Editing a nanobody against mouse artemin

The target was artemin, a neurotrophic factor, from the mouse: AGTRSSRARTTDARGCRLRSQLVPVSALGLGHSSDELIRFRFCSGSCRRARSQHDLSLASLLGAGALRSPPGSRPISQPCCRPTRYEAVSFMDVNSTWRTVDHLSATACGCLG

The starting binder was a nanobody of 118 residues: EVQLVESGGGLVQPGGSLTLSCAASGSIDNLPYMAWYRQAPGKKRELVAGIEDDGLSGYMDSVKGRFTISRDNAKNSVYLQMNSLRAEDTAVYYCAARVSPDLPPKYWGQGTLVTVSS

Predicted structure:
Amino acid sequence: AGTRSSRARTTDARGCRLRSQLVPVSALGLGHSSDELIRFRFCSGSCRRARSQHDLSLASLLGAGALRSPPGSRPISQPCCRPTRYEAVSFMDVNSTWRTVDHLSATACGCLG
Amino acid sequence: EVQLVESGGGLVQPGGSLTLSCAASGSIDNLPYMAWYRQAPGKKRELVAGIEDDGLSGYMDSVKGRFTISRDNAKNSVYLQMNSLRAEDTAVYYCAARVSPDLPPKYWGQGTLVTVSS
Repeated sequence: AGTRSSRARTTDARGCRLRSQLVPVSALGLGHSSDELIRFRFCSGSCRRARSQHDLSLASLLGAGALRSPPGSRPISQPCCRPTRYEAVSFMDVNSTWRTVDHLSATACGCLG
Repeated sequence: EVQLVESGGGLVQPGGSLTLSCAASGSIDNLPYMAWYRQAPGKKRELVAGIEDDGLSGYMDSVKGRFTISRDNAKNSVYLQMNSLRAEDTAVYYCAARVSPDLPPKYWGQGTLVTVSS
């Protein structure tokens, strides 16, 4: 019997992790002029350990050449590493006004799908 | 409550070096993030460099390659090594700490003056 797929969101699967980078506000596409750098957190990594039985069987069929893939796409045989929680981020614009953007940065990651 | 105490400012010739220090005191030993801001006469305050509790750092473009921010987590201290100083680096330098990314820095030091002059 396979493992239940419902645990994928709640596990910190190996490879799917919260990452951080200091980035310029100007690169975020927000329309505010600012010289600030902010901490941008995002999710990346593999969700192979969170695969459902469906995922495992799909991977097996693809490896055996038993499926014809549609043109222009390839099947995905694992969940996606995605943010599960977000936080607001503030920064100072060029006029020394503090701006806050809701849901800008991730605070937790999970394997979803 | 946290207090931030800067030190290391002074007068230096162009091309010279200084190290600024910022020590956190009070009930919190580690802060999630700290930064140096500066304010030159007649200008608005600007970010110089920031560093997270895991050591990830970033710099304004004009100081990249000349300034290095570092953090000693055991001492709750942040340092700014300033090399190849120029007249335009003259400013009061402030240490600041955030407790949350969604709020402006909660704690600010009183500032330390750096003067770069012949």

Numbering runs sequentially along each chain and follows no antibody scheme. The site on the target comprised the strand residues Ser20, Gln21, Leu22, Pro24, Leu37, Arg39, Met92 and Trp98, the helical Ser26, and the acidic loop residues Asp35 and Glu36. All structures and outcomes here were computed, not measured. Each round edited the best design so far, called the current lead. The first lead was the starting nanobody, which could not be placed reliably on the target.

Round 1 made the edit P104S in the binder's CDR3, where the proline had no assignable contacts. The predicted binding verdict was neutral: the variant fared just as poorly. Swapping a rigid ring for a small polar side chain left the placement uncertain, and the edit was dropped.

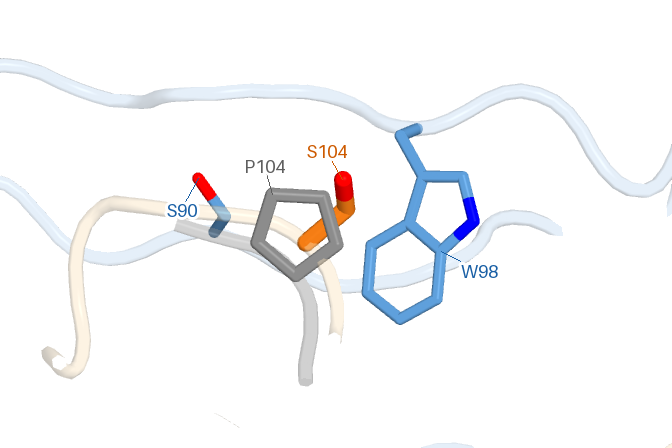
P104S near target Ser90 and Trp98, with the old side chain gray, the new one orange and target residues blue. Dashes in these pictures mark polar contacts in a single prediction; only those that persist from model to model count as bonds in the text.

Round 2 combined S57A in CDR2 with V99P and P101A in CDR3, again with no known partners for the old residues. The variant looked like neither a better nor a worse predicted binder than the current lead. No dependable pose emerged, and nothing was kept.

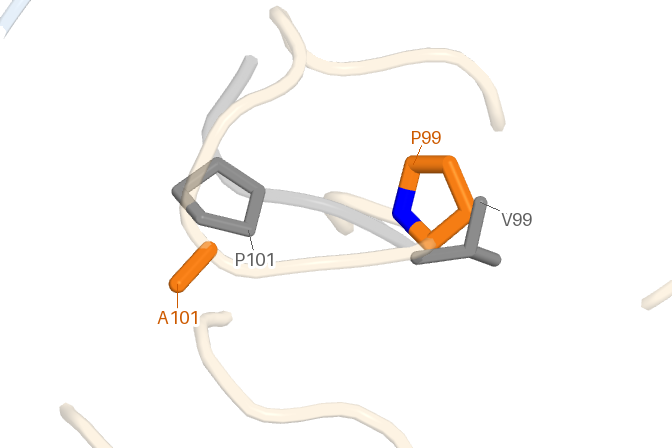
P101A and V99P, with the old binder laid onto the new pose and no target residue close enough to draw.

Round 3 tried E52N, S57L and P101R on the same unplaced binder. Predicted binding stayed put. There was still no trustworthy interface to interpret, and the starting design remained the lead.

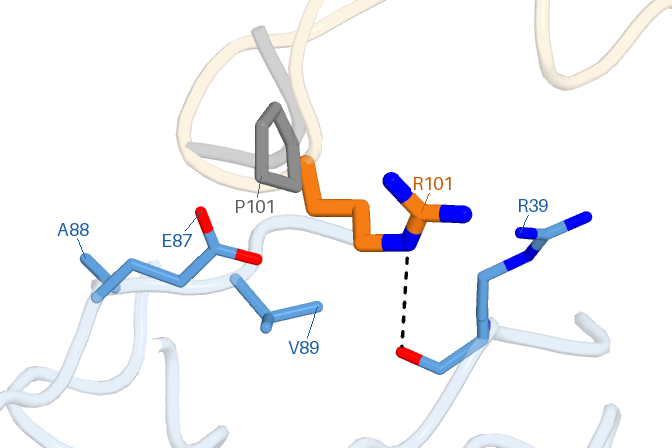
P101R with target Arg39, Glu87, Ala88 and Val89.

Round 4 made P101Q alone, replacing a proline with no established contacts. The computed verdict was slightly favorable, and this became the current lead. The binder now had a pose, in which its Gln101 packed against target Arg39 and Val89, hydrogen-bonded to Glu87 and the Arg39 backbone, and paired backbone to backbone with Ser90. Proline lacks a backbone NH, so replacing it may have helped the loop pair with the target, although alanine and arginine had not sufficed alongside other edits.

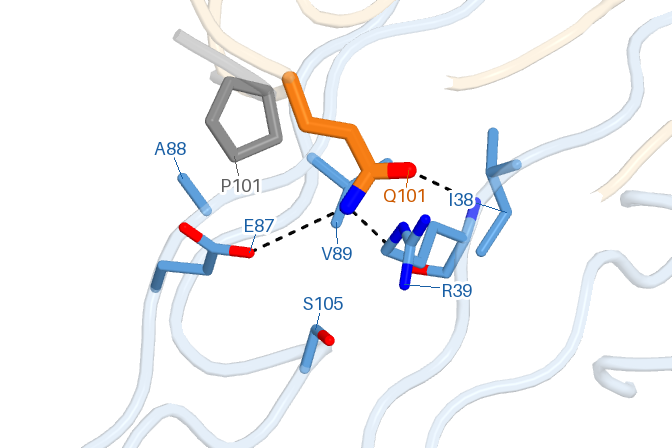
P101Q among target Ile38, Arg39, Glu87 and Val89.

Round 5 made E52L and S57T in CDR2. Binder Glu52 had lain against target Leu22 and Arg39, forming a salt bridge with the latter, while binder Ser57 only grazed Leu22. The variant looked like a better predicted binder, and both edits were carried forward. The new leucine rested on Arg39, and the threonine remained marginal. Binder Tyr33 moved from target Arg39 to Leu22 and gained a hydrogen bond to the Leu37 backbone. The salt bridge was evidently dispensable, perhaps because arginine's long stem also suits a nonpolar neighbor, but neither edit was tested alone.

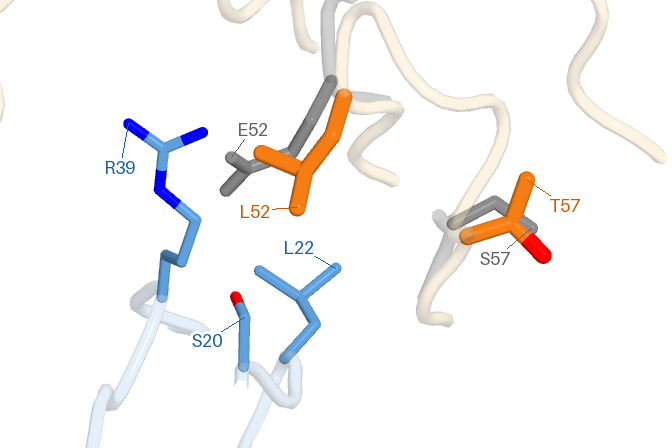
E52L and S57T with target Ser20, Leu22 and Arg39.

Round 6 combined L56E, T57S and Q101A. Binder Leu56 had touched target Gln21 and Leu22, the threonine had brushed Leu22, and binder Gln101 had engaged target Arg39 and Ser90. Predicted binding went up, giving a new lead. Binder Glu56 stayed against Gln21 and hydrogen-bonded to the Leu22 backbone, while the restored serine remained peripheral. The alanine sat against target Glu87 and Val89 and kept the Ser90 backbone pairing, which therefore did not need glutamine. Binder Glu46 also drew away from the like charge of target Asp35, though binder Arg98 lost a salt bridge to target Glu36. The credit could not be divided among the edits.

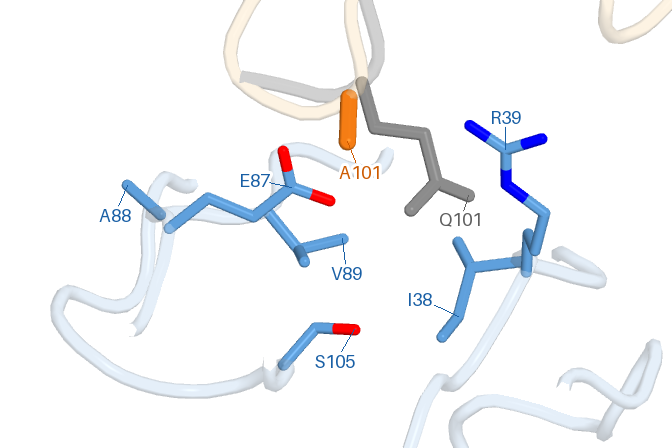
Q101A with target Arg39, Glu87, Ala88 and Val89.

Round 7 made E56L alone, removing the glutamate that met target Gln21 and the Leu22 backbone. The predicted verdict was strongly unfavorable, so glutamate stayed. Leucine contacted target Ser20 and Gln21 but made no hydrogen bond. Binder Tyr33 also lost its bond to target Leu37, and binder Leu52 its contact with target Leu22. In this background, the glutamate probably helped hold its neighbors in place.

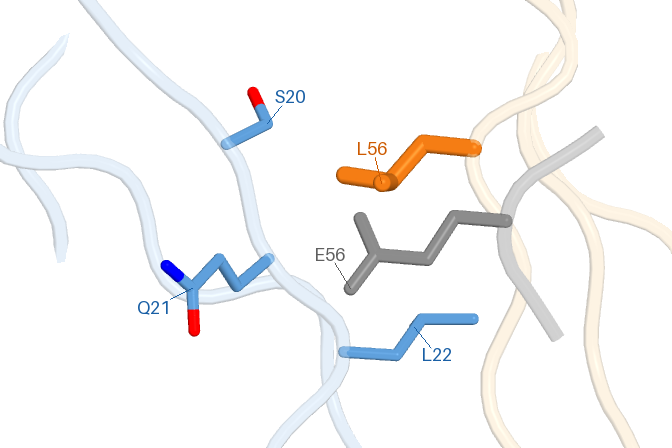
E56L beside target Ser20, Gln21 and Leu22.

Round 8 made G58L, R98S and P104Q. Binder Gly58 had lightly touched target Leu22 and Leu37, binder Arg98 had hydrogen-bonded to target Ser90, and binder Pro104 had lain on target Trp98. The variant looked like a far worse predicted binder and was discarded. It had no reliable pose. Crowding at the former glycine or loss of the proline's packing were plausible causes, but could not be separated.

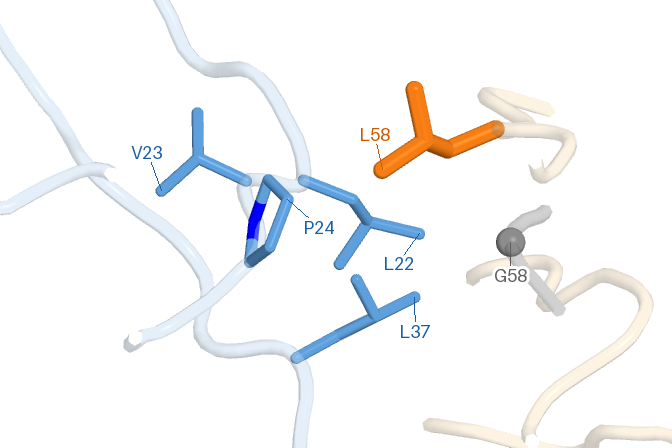
G58L with target Leu22, Val23, Pro24 and Leu37.

Round 9 paired P32D in CDR1 with P104Y. The first proline had just reached target Arg39, and the second had rested on Trp98. Predicted binding went down sharply, and the lead was unchanged. An acid near arginine and an aromatic ring near tryptophan sound complementary, yet the binder could no longer be placed. Removing both prolines may have loosened loop shapes that the interface needed.

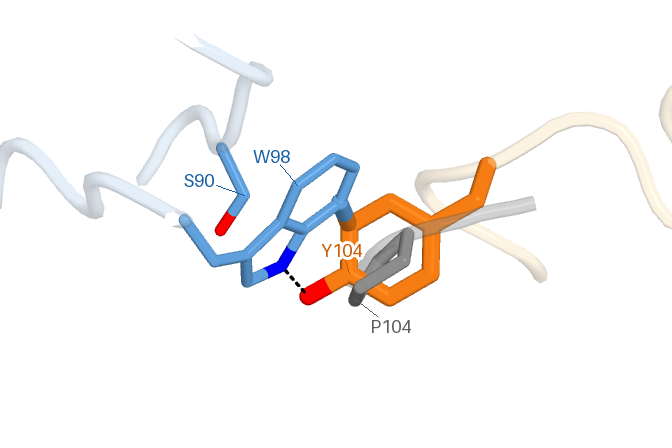
P104Y near target Ser90 and Trp98.

Round 10 made P104R alone, changing only the proline that lay on target Trp98. The computed binding verdict was unfavorable, and proline was retained. Arginine still reached Trp98, but binder Arg98 and Ala101 each lost a hydrogen bond to target Ser90, and binder Asp102 stopped packing against target Ala88. A regained salt bridge to target Glu36 came with renewed like-charge proximity at Asp35. The proline probably shaped CDR3 as well as supplying a contact.

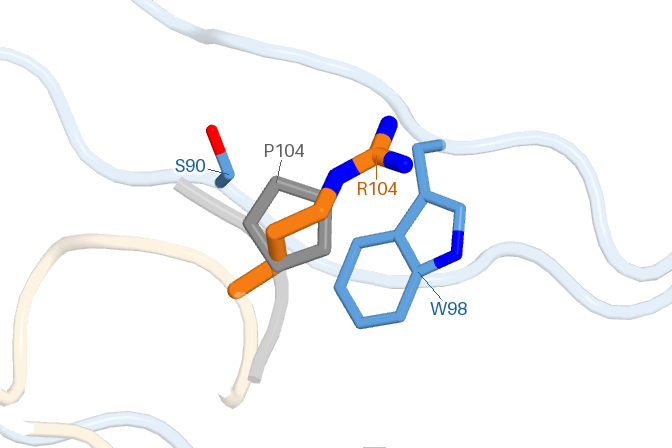
P104R near target Ser90 and Trp98.

Round 11 made L52Y and E56L. The old leucine had touched target Leu22 and Arg39, and the glutamate Gln21 and the Leu22 backbone. The variant looked like a worse predicted binder and was set aside. Both new residues packed against Leu22 and Arg39, the tyrosine bonded to the Arg39 backbone, and binder Asp54 and Arg98 gained salt bridges. However, binder Tyr33 lost target Leu22 and Leu37, and binder Tyr37 its packing against target Glu36. The new contacts apparently did not repay those displaced.

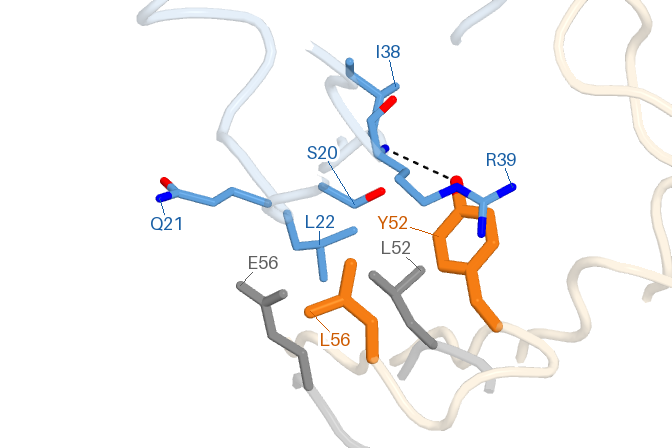
E56L and L52Y with target Gln21, Leu22 and Arg39.

Round 12 made A101L, D102F and P104R. The alanine had contacted target Glu87, Val89 and Ser90, the aspartate had paired its backbone with target Ala88, and the proline had met Trp98. Predicted binding fell steeply, and the edits were dropped. No credible pose remained. P104R had already been costly alone, and the bulkier neighbors may have further disturbed the backbone pairing.

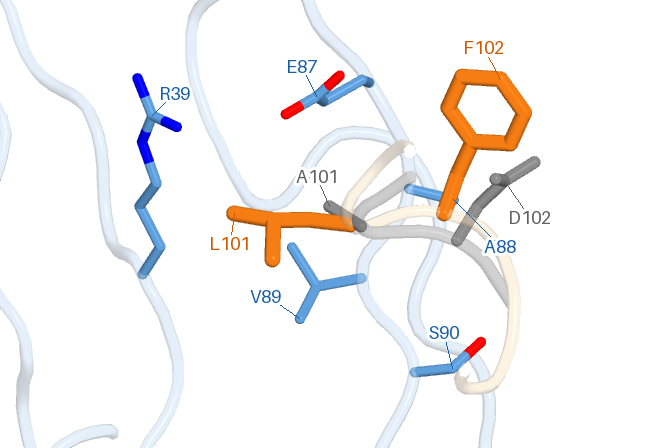
A101L and D102F with target Glu87, Ala88, Val89 and Ser90.

Round 13 combined G58Y, R98L and L103Y. The glycine had skimmed target Leu22 and Leu37, while binder Arg98 and the backbone of binder Leu103 had bonded to target Ser90. The predicted verdict was strongly unfavorable, and the lead stood. With the placement uncertain, contacts offered no explanation. This variant shared with round 8 a large residue in place of binder Gly58, hinting at limited room there.

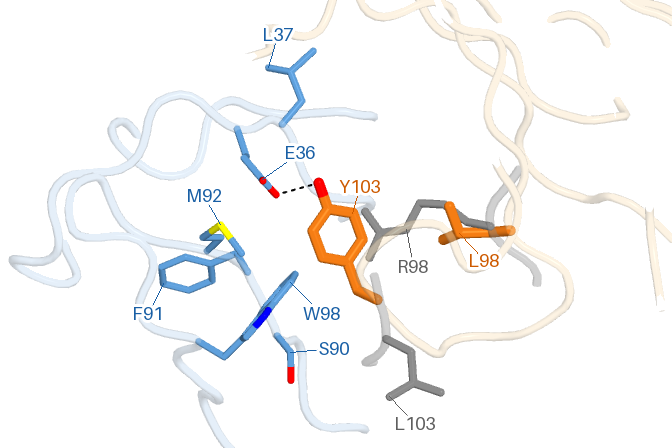
L103Y and R98L near target Glu36, Ser90 and Trp98, with the old binder laid onto the new pose.

Round 14 made R98V alone, removing the arginine that bonded to the side chain and backbone of target Ser90. The variant looked about equal to the current lead in predicted binding and was not adopted. Valine found no consistent partner, and a backbone hydrogen bond to Ser90 passed from binder Leu103 to binder Asp102. The arginine's bonds thus seemed expendable, which made their loss an unlikely sole cause in rounds 8 and 13.

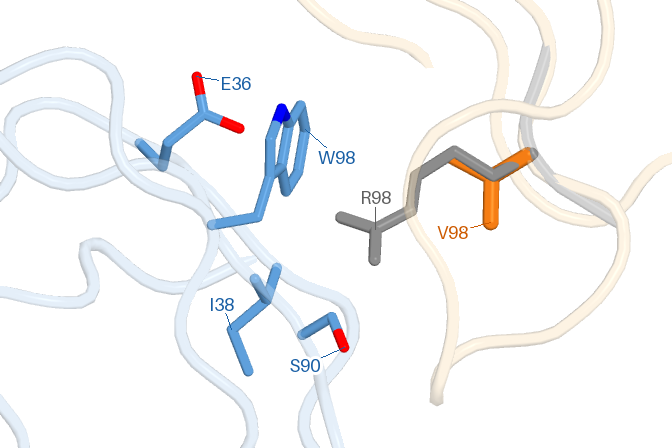
R98V with target Glu36, Ile38, Ser90 and Trp98.

Round 15 made A101K, D102M and L103T, in the stretch whose backbone had bonded to target Ala88 and Ser90. Predicted binding went far down, and none was kept. The binder had no settled placement. Side chains influence how a backbone lies, so changing this whole stretch may have broken its alignment with the target.

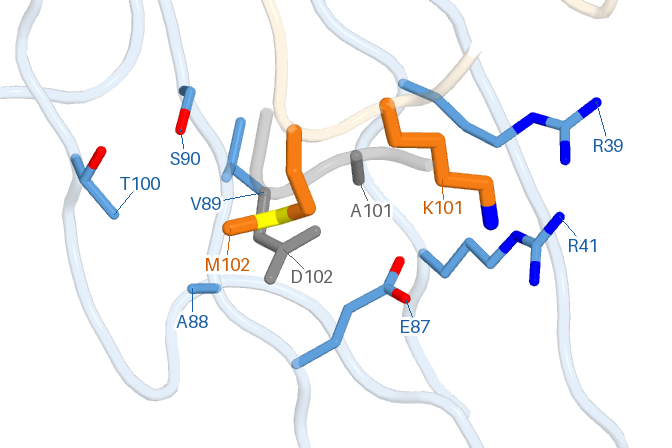
A101K and D102M with target Arg39, Arg41, Glu87, Ala88 and Ser90.

Round 16 combined E56L, R98K and P105R. The glutamate had engaged target Gln21 and Leu22, the arginine Ser90, and the proline Trp98. The predicted verdict was favorable, and the variant became the current lead. The pose shifted. Binder Leu56 now lay across target Ser20, Gln21, Leu22 and Arg39, and the binder's framework residues Tyr37 and Leu47 gained contacts with target Asp35. The new lysine only grazed target Glu36 and Trp98, and the new arginine had no stable partner. Since E56L alone had been very costly, one or both CDR3 edits probably acted indirectly, allowing an orientation that suited leucine.

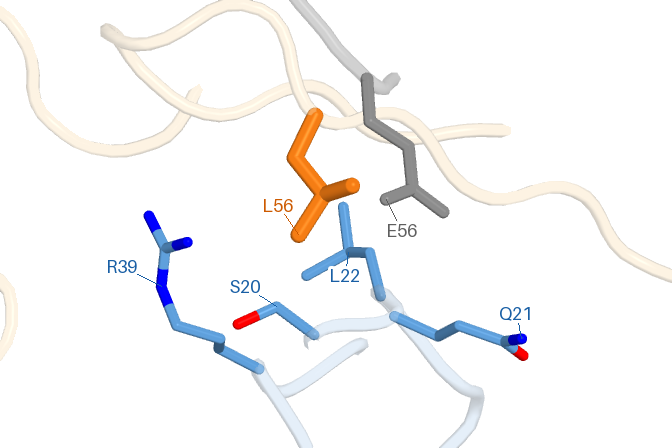
E56L with target Ser20, Gln21, Leu22 and Arg39.

Round 17 made L56D, S57T and P104S. The leucine had covered target Ser20, Gln21, Leu22 and Arg39, the serine had brushed Leu22, and the proline had rested on Met92 and Trp98. The variant looked like a far worse predicted binder and was rejected. It lost its defined pose, plausibly because short polar residues replaced nonpolar packing in two places, though no edit was isolated.

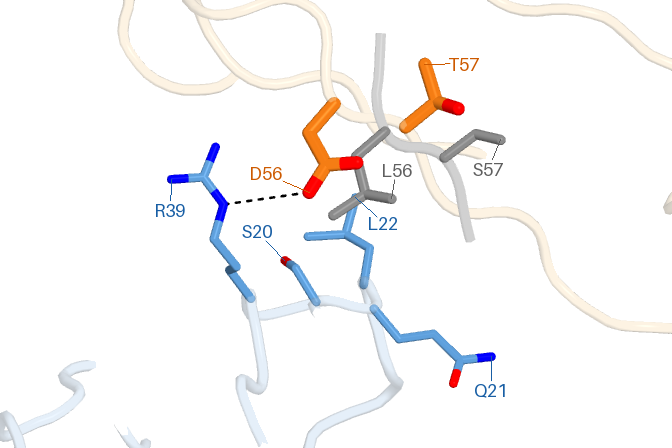
L56D and S57T with target Ser20, Gln21, Leu22 and Arg39.

The best design overall came from round 16 and differed from the start by E52L, R98K, P101A and P105R. It was predicted to bind far better than the start, with moderate confidence in its interface.

Its sequence was: EVQLVESGGGLVQPGGSLTLSCAASGSIDNLPYMAWYRQAPGKKRELVAGILDDGLSGYMDSVKGRFTISRDNAKNSVYLQMNSLRAEDTAVYYCAAKVSADLPRKYWGQGTLVTVSS

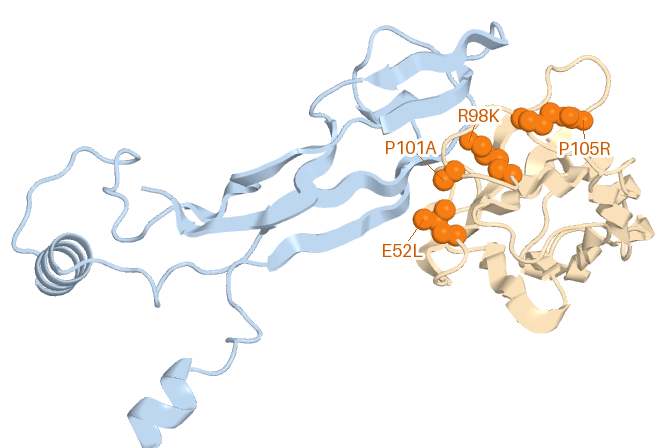
The final complex, with the target pale blue, the binder pale orange and side chains that differ from the start as orange spheres.

The predictions favored a binder that covered target Leu22 and Arg39 with leucines at CDR2 positions 52 and 56, while its Asp54 met the arginine's charge. The preference at 56 depended on the pose, since glutamate served better before the shift. In the framework, they favored Tyr37 bonding to the backbone of target Asp35, nonpolar Leu47 along target Asp35 to Leu37, and Met60 on target Pro24. In CDR3, Pro104 lay on target Met92 and Trp98, and binder Lys106 paired with target Glu36. The roles of the framework residues, Asp54 and Lys106 rested on the modelled structure alone, as none was edited.

The predictions also favored keeping binder position 104 as proline and, less certainly, keeping 58 as glycine and 101 as alanine. They disfavored rewriting binder positions 101 to 104 several at a time, and accepting new contacts at the expense of those already holding the interface together.